A nanobody against a Sphingomonas STAS/SEC14 domain protein

An arginine sat in the middle of the site, its long, charged side chain surrounded by the alanines and leucines of two helices. The target was a STAS/SEC14 domain-containing protein from an unclassified Sphingomonas, and the binder was a nanobody. Nothing was measured at the bench: all structures and binding effects were computational predictions.

Target sequence: MSDTTQKFTVRYDAGSRTLHWRMAGFWNPEDVTAFALAMRAAVEPLGDPTPQMRGLCDSRDFPVQSAEVAQALGHLNRMIQSVRRGPTAIVVGSMMNKLQAERALQSPNLRVFLDMEEARAWLDQHALQ

Starting nanobody: QVQLVESGGGLVQAGGSLRLSCAASGRISSNSIMGWFRQAPGKEREFVAAIWWSSDKTYYADSVKGRFTISRDNAKNTVYLQMNSLKPEDTAVYYCAALDIRYLYDFNPKYLYWGQGTQVTVSS

Computed backbone of the complex, before any changes:
């Protein structure tokens, strides 16, 4: 089953005003492009300007990526943060992944966690405007 | 600027097939990625499949892998979604989208094009 594992999902939940995404496996640059399309497709129909929303990323199955992919994802994150306002929690699978993500995804509204319940609690503490 | 028009939707019984078309008016850049999304009643829009305009690289959501095939015909400026073995849960409005990857990180709405959608209804 060489390619049955989905590399990403993206879903906006209007009830909780939360953008959910999941990332898994090793990516190439084309995967980043497809992911960027999916992220834009989830956010842009919500309006211009977009409403404030929470972000919750499940990347526990997302191993350390190549420098090229990591750089592309960092750039994508900066662009998404420029249009999506609100707290973002990234959940990773290891301390090594946490350190890499913190280096690559520096943003005042973004925090990286090892534990999904801790990430959810942090998001719940932030009121949306 | 590009306009996208979907067609080929309709009513079909479970197990049946439909072929969706997405015709573009205007030139699609060789740097474009084209995709299909769907939105069922009461649900959020979800990714279905994508294809590069200049290569055979494709991506599929897990729920449609093995049943749906995305393809392109550059001469006709058209992307297709062949949907086989349809299930009631495939019922949705299907939207075509296009993005020139040179603007991948420019979240200006004018660079991401959407069609108006075509209804697919799968009856049991």

Numbering ran sequentially along each chain, without an antibody scheme. That arginine was target Arg40, initially hydrogen-bonded to the backbone of the nanobody's CDR3 loop. Each mutant was built on the best design so far, the incumbent, and compared with it. Below, replaced residues are always the nanobody's, and the residues they touched are the target's.

The first mutant changed Trp52 to Lys in CDR2, with Leu104 to Gln and Leu112 to Lys in CDR3. Trp52 had rested on Glu30 and Thr33, Leu104 on Thr33 and Ala36, and Leu112 on Arg40 and Glu44. The predicted loss was large. No reliable pose emerged, perhaps because polar side chains covered the helix poorly.

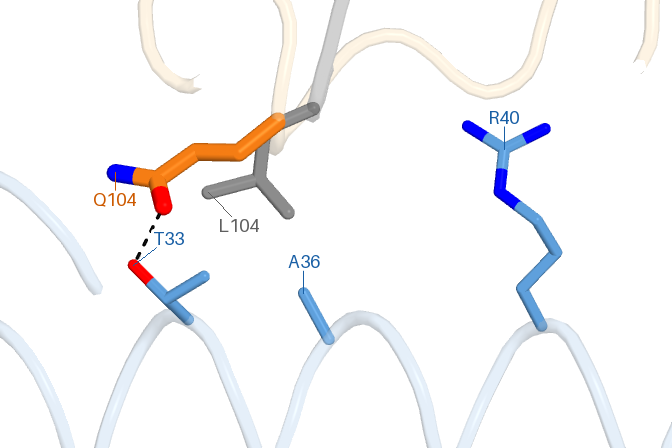
Leu104 to Gln beside Thr33, Ala36 and Arg40, with the old side chain gray, the new one orange and target residues blue. Dashes in these pictures mark polar contacts in a single prediction; the description keeps to bonds found in a majority of the models.

Tyr105 to Thr and Phe107 to Met replaced two CDR3 rings. Both had touched Leu76 and Met79, with Tyr105 also reaching His75, and Phe107 reaching Arg40, Ile80 and Val83. This mutant ranked far worse and could not be placed with confidence. Less of that largely hydrophobic patch was probably buried.

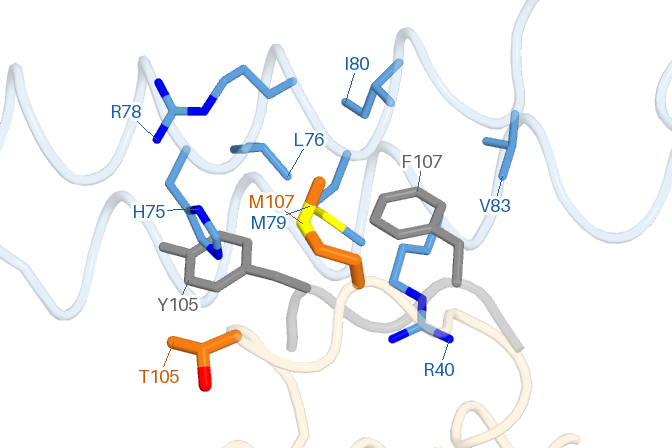
Phe107 to Met and Tyr105 to Thr near Arg40, Leu76, Met79 and Val83.

Tyr105 to Thr was then combined with Tyr59 to His and Asp106 to Gln. Tyr59, in CDR2, had hydrogen-bonded to the backbone of Glu30 and Asp31 and lain against Ala34, while the Asp106 backbone had bonded to Arg40. The predicted effect was negative, and the pose uncertain. The shorter histidine may have fallen short of the tyrosine's partners.

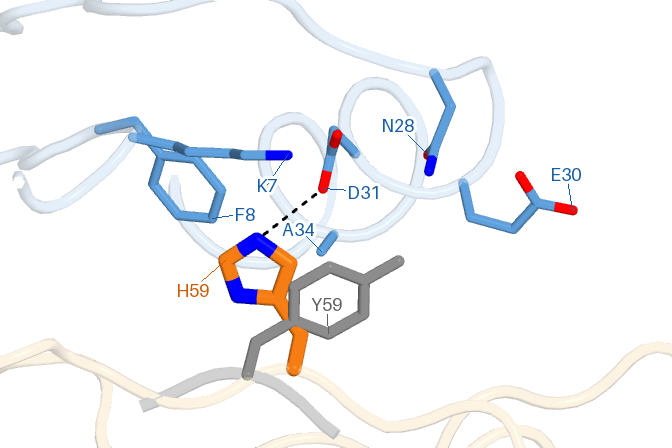
Tyr59 to His near Glu30, Asp31 and Ala34.

Phenylalanine went into three positions: Tyr103 to Phe, Tyr105 to Phe and Leu112 to Phe. Tyr103 had bonded to Arg40 through its backbone, Tyr105 had covered Leu76 and its neighbours, and Leu112 had lain along Arg40 and Glu44. A large predicted loss followed, with no dependable pose. Either the missing hydroxyls or extra bulk at 112 could have been responsible.

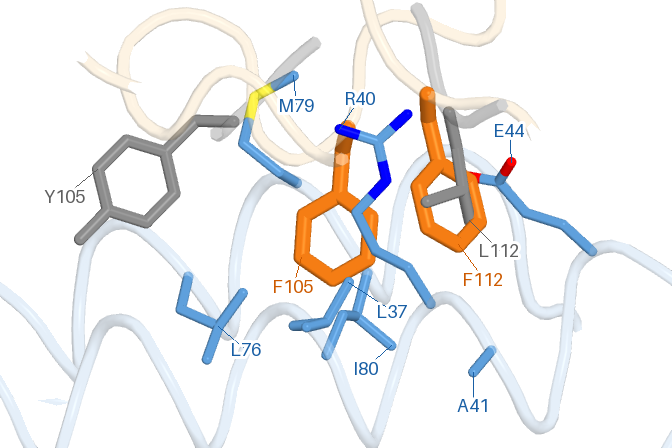
Tyr105 to Phe and Leu112 to Phe among Arg40, Glu44, Leu76 and Met79.

Another mutant carried Tyr59 to Arg, Leu99 to Val and Tyr105 to Lys. Leu99, in CDR3, had touched Leu37 and Arg40, and the tyrosines had sat by Ala34 and Leu76, respectively. It ranked much worse, and its position was unresolved. Flexible, charged chains were plausibly poor substitutes for flat rings.

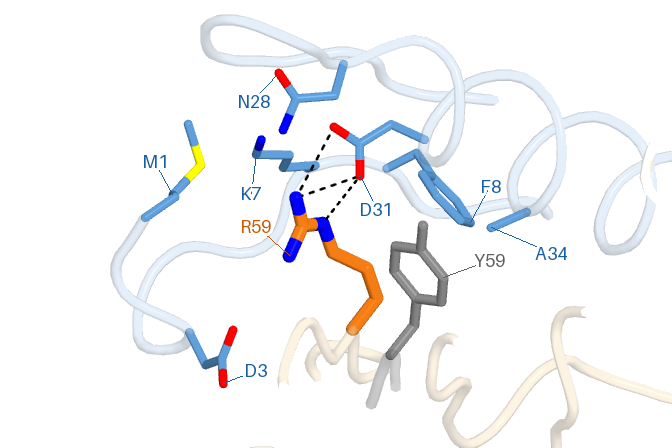
Tyr59 to Arg near Lys7, Phe8, Asp31 and Ala34.

Tyr105 to Gly came with Asn108 to Lys and Pro109 to Lys. Tyr105 had covered His75, Leu76 and Met79, the Asn108 backbone had bonded to Arg40, and Pro109 had only grazed Glu44 and Asp48. The predicted effect was strongly negative. No convincing complex formed; losing both the ring and the proline may have reduced packing and loosened the loop.

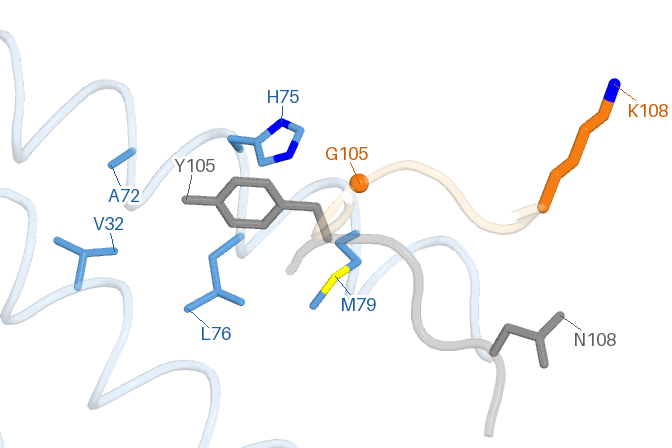
Tyr105 to Gly and Asn108 to Lys near His75, Leu76 and Met79.

Arg102 to Lys, Asn108 to Pro and Tyr111 to Lys were all in CDR3. Arg102 had no stable partner, Asn108 had its backbone bond to Arg40, and Tyr111 merely brushed that arginine. The result was a predicted gain, and this mutant became the incumbent. Lys111 now lay against Glu44 and Asp48, while Lys102 and Pro108 made no lasting contact. Elsewhere, nanobody Arg45 met target Pro45, nanobody Phe107 met target Ser82, and backbone bonds from positions 103, 104 and 108 to Arg40 disappeared. Lysine probably suited the acidic pair, and proline may have stiffened the loop, but their contributions were not separated.

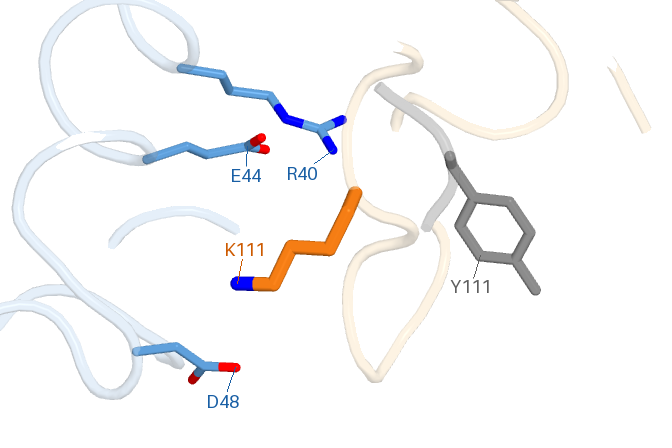
Tyr111 to Lys beside Arg40, Glu44 and Asp48.

On this background came Lys57 to Ala, in CDR2, and Leu104 to Phe. Lys57 had made a salt bridge with Asp31 and a hydrogen bond to Asn28, and Leu104 had rested on Ala36. The mutant ranked far worse, without a trustworthy pose. Alanine could make neither polar bond, and the ring may have fitted poorly against the helix.

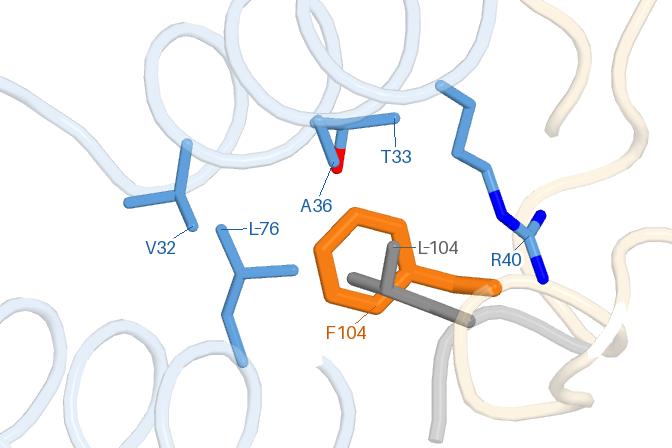
Leu104 to Phe near Thr33, Ala36 and Arg40.

Ile33 to Phe, in CDR1, joined Leu104 to Ile and Lys111 to Asn. The old residues had touched Ala34 and Leu37, Ala36, and the Glu44 and Asp48 pair, respectively. Here the predicted loss was large and the placement doubtful. Altered hydrophobic shapes and the missing charge were both possible causes.

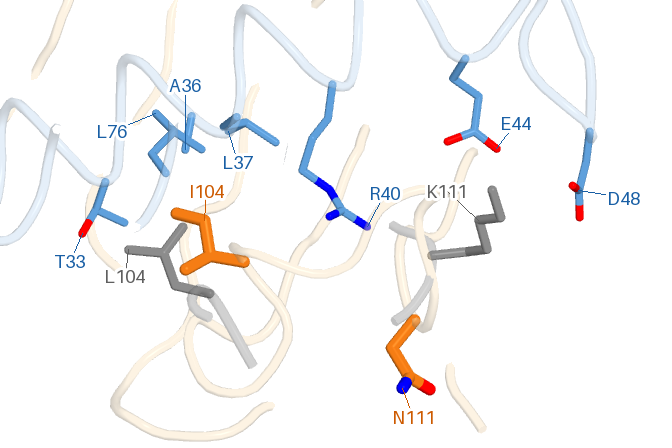
Leu104 to Ile and Lys111 to Asn near Ala36, Arg40, Glu44 and Asp48.

Tyr105 to Gly was paired with Lys111 to Ser. The tyrosine had lain on His75 and Leu76, the lysine on Glu44 and Asp48. The predicted effect was sharply negative, and no pose was secure. Such small residues probably reached neither patch.

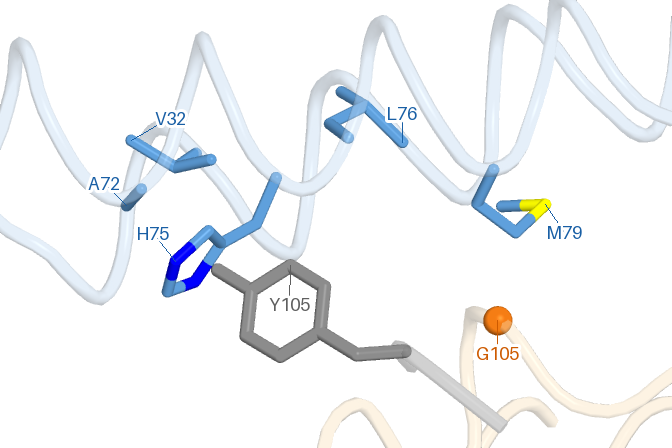
Tyr105 to Gly near Ala72, His75, Leu76 and Met79.

Ile101 to Tyr and Phe107 to Leu changed CDR3 residues that had touched Thr33 and Ser82, respectively. This mutant ranked better and took over as the incumbent. Tyr101 stayed on Thr33, while Leu107 settled on Met79. A compact hydrophobic side chain may have fitted the methionine more comfortably, although the tyrosine could equally have contributed.

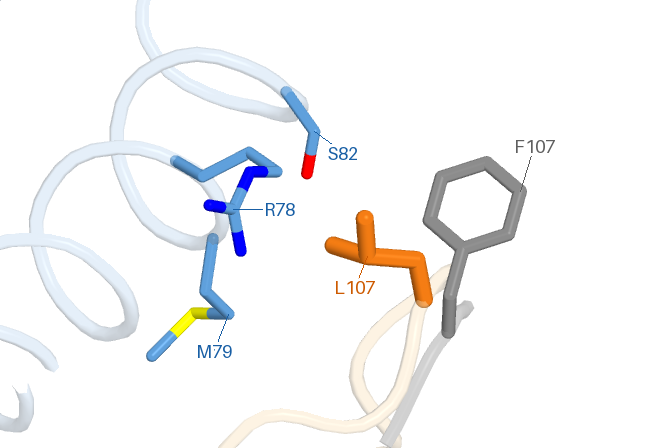
Phe107 to Leu beside Arg78, Met79 and Ser82.

Next came Tyr59 to Trp and Leu112 to Ser. In this incumbent, Tyr59 had bonded to the Lys7 backbone and touched Phe8 and Ala34, while Leu112 had nestled among Leu37, Arg40, Ala41 and Glu44. A large loss was predicted. Trp59 lay on Glu30, Thr33 and Ala34 without the hydrogen bond, Ser112 scarcely reached the helix, and nanobody Pro109 left target Val83. Both sites had apparently lost their fit.

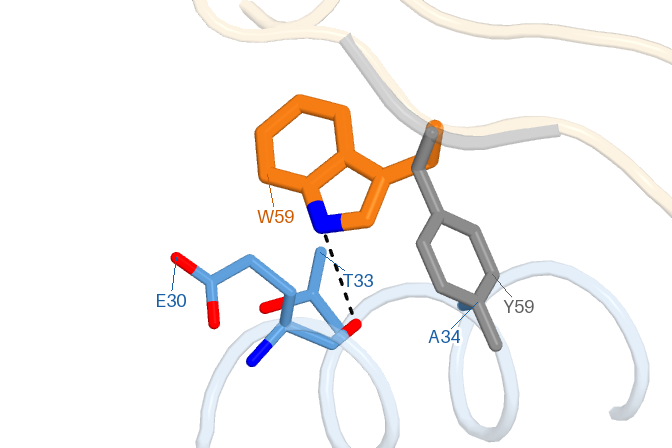
Tyr59 to Trp against Glu30, Thr33 and Ala34.

Lys102 to Arg and Leu107 to Phe restored starting residues, alongside Pro109 to Lys. Lys102 had lacked a steady partner, Leu107 had touched Met79, and Pro109 had covered Met79 and Val83. The mutant ranked worse. Phe107 spread across Arg40, Val43, Glu44, Met79 and Val83, and backbone bonds to Arg40 returned, but Arg102 and Lys109 held no contact. Losing the proline's packing or rigidity may have outweighed the added contacts.

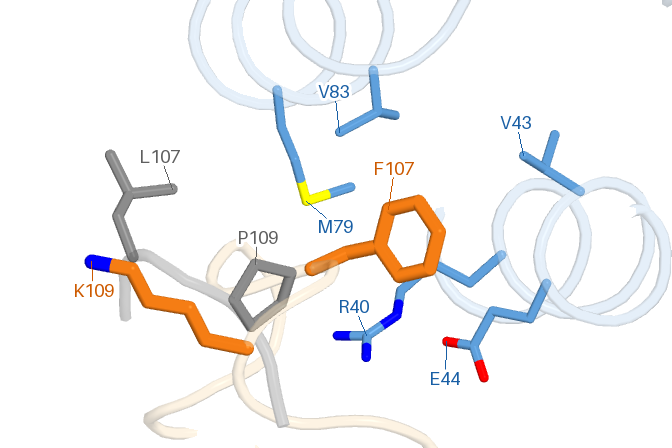
Leu107 to Phe and Pro109 to Lys near Arg40, Glu44, Met79 and Val83.

Tyr105 to Leu and Leu107 to Tyr swapped residues that had rested on His75 and Leu76, and on Met79, respectively. The predicted effect was strongly negative. Leu105 kept only His75, Tyr107 just skimmed Val83, and nanobody Lys111 lost its salt bridge with target Asp48. The position of each shape evidently mattered more than the loop's composition.

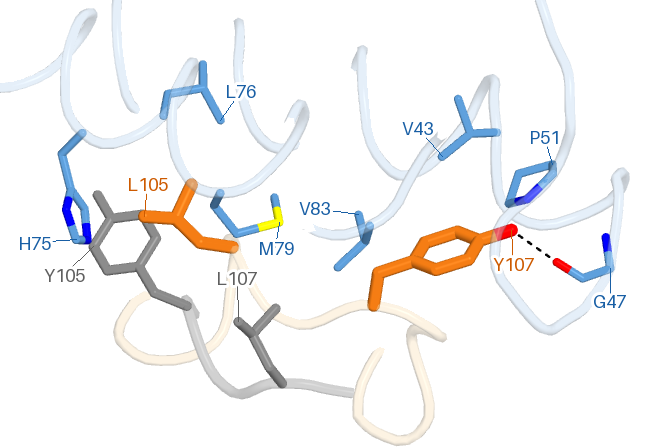
Tyr105 to Leu and Leu107 to Tyr near His75, Leu76, Met79 and Val83.

Tyr101 to Phe, Leu104 to Phe and Tyr105 to Trp altered the residues lying on Thr33, on Ala36, and on His75 and Leu76. This combination ranked far worse and gave no credible pose. Larger rings at 104 and 105 may have crowded the space between the helices.

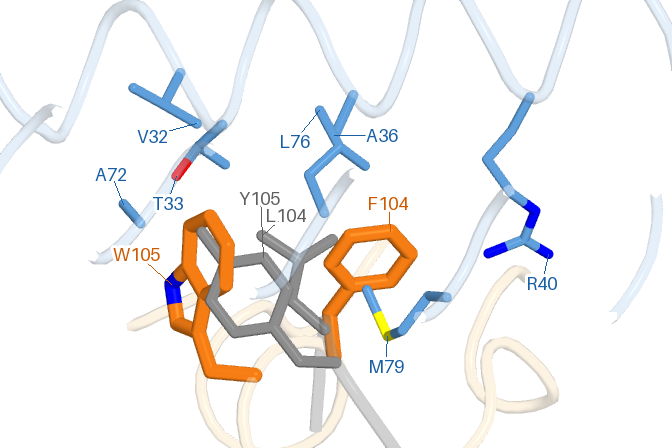
Tyr105 to Trp and Leu104 to Phe near Ala36, Arg40, Leu76 and Met79.

Tyr59 to Ile was combined with Lys111 to Asn and Leu112 to Asp. The old residues had supplied the bond to Lys7, the salt bridge with Asp48 and the packing around Ala41. The outcome was a predicted loss. The nanobody shifted, with Ile59 on Glu30, Thr33 and Ala34, and Asn111 unengaged. Asp112 formed a salt bridge with Arg40 but sat close to target Glu44, whose repulsion probably offset it.

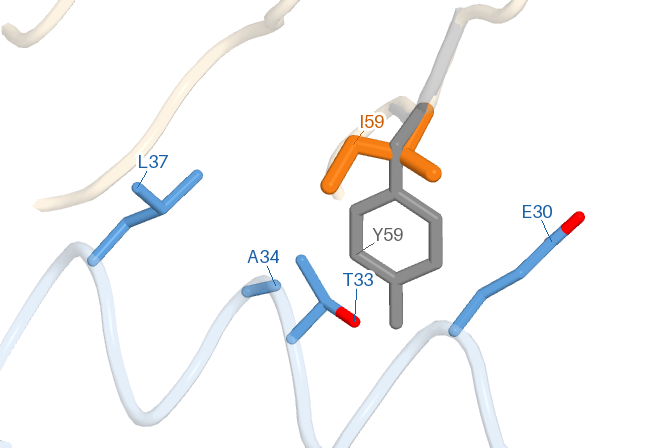
Tyr59 to Ile beside Glu30, Thr33, Ala34 and Leu37.

Ala50 to Trp, in CDR2, accompanied Leu99 to Trp and Lys111 to Asn. Ala50 had grazed Leu37, Leu99 had pressed against it, and Lys111 had paired with Asp48. The mutant ranked much worse and could not be positioned reliably. Two tryptophans around one leucine were probably too bulky, and the charge pair was gone too.

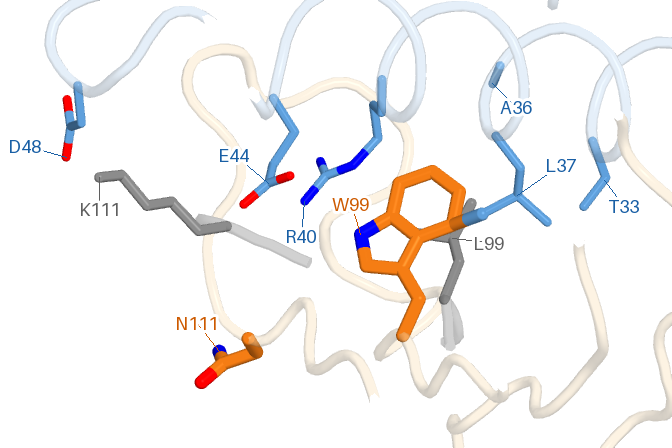
Leu99 to Trp and Lys111 to Asn near Leu37, Arg40, Glu44 and Asp48.

Lys57 to Asn and Tyr59 to Ser changed CDR2, where the lysine had touched Glu30 and the tyrosine Lys7, Phe8 and Ala34. The predicted loss was large. Asn57 hydrogen-bonded to Glu30 and Ser59 to Asp31, but nanobody Ile33 left target Ala34, and nanobody Tyr101 left target Thr33. The new bonds apparently did not compensate for lost packing.

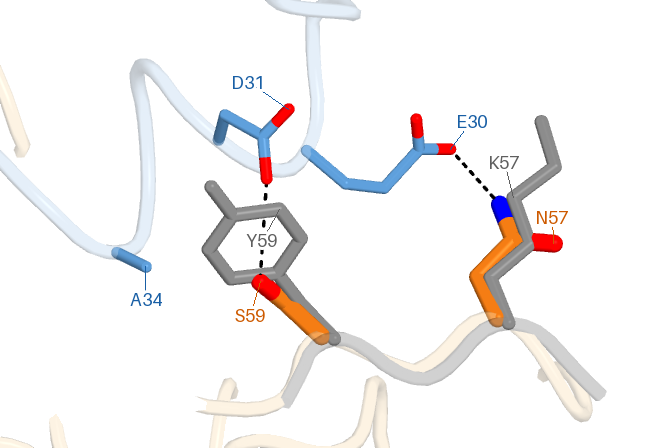
Tyr59 to Ser and Lys57 to Asn near Glu30, Asp31 and Ala34.

The best design overall carried Ile101 to Tyr, Arg102 to Lys, Phe107 to Leu, Asn108 to Pro and Tyr111 to Lys. It ranked far better than the start, with moderate confidence in its predicted interface.

Final nanobody: QVQLVESGGGLVQAGGSLRLSCAASGRISSNSIMGWFRQAPGKEREFVAAIWWSSDKTYYADSVKGRFTISRDNAKNTVYLQMNSLKPEDTAVYYCAALDYKYLYDLPPKKLYWGQGTQVTVSS

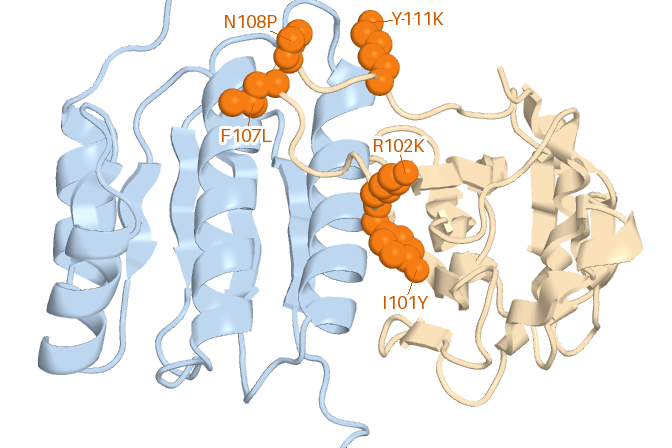
The whole final complex, with the target pale blue, the nanobody pale orange and side chains differing from the start as orange spheres.

No replacement was tested alone, so the lessons remained inferences. Along the target helix from Thr33 to Ala41, the predictions favored hydrophobic cover from nanobody Ile33, Phe37, Trp52, Leu99, Tyr101, Leu104 and Leu112. On the helix from His75 to Val83, they favored tyrosine at nanobody position 105, with compact Leu107 and Pro109. They also favored nanobody Tyr59 reaching the backbone of target Lys7, and a positive side chain at 111 facing target Glu44 and Asp48. Extra backbone bonds to target Arg40 did not ensure a gain. Every mutant that replaced nanobody Tyr59, Leu104, Tyr105, Lys111 or Leu112 ranked worse, so the predictions favored keeping these and avoiding bulky additions around target Ala36 and Leu37, or an acid beside target Glu44.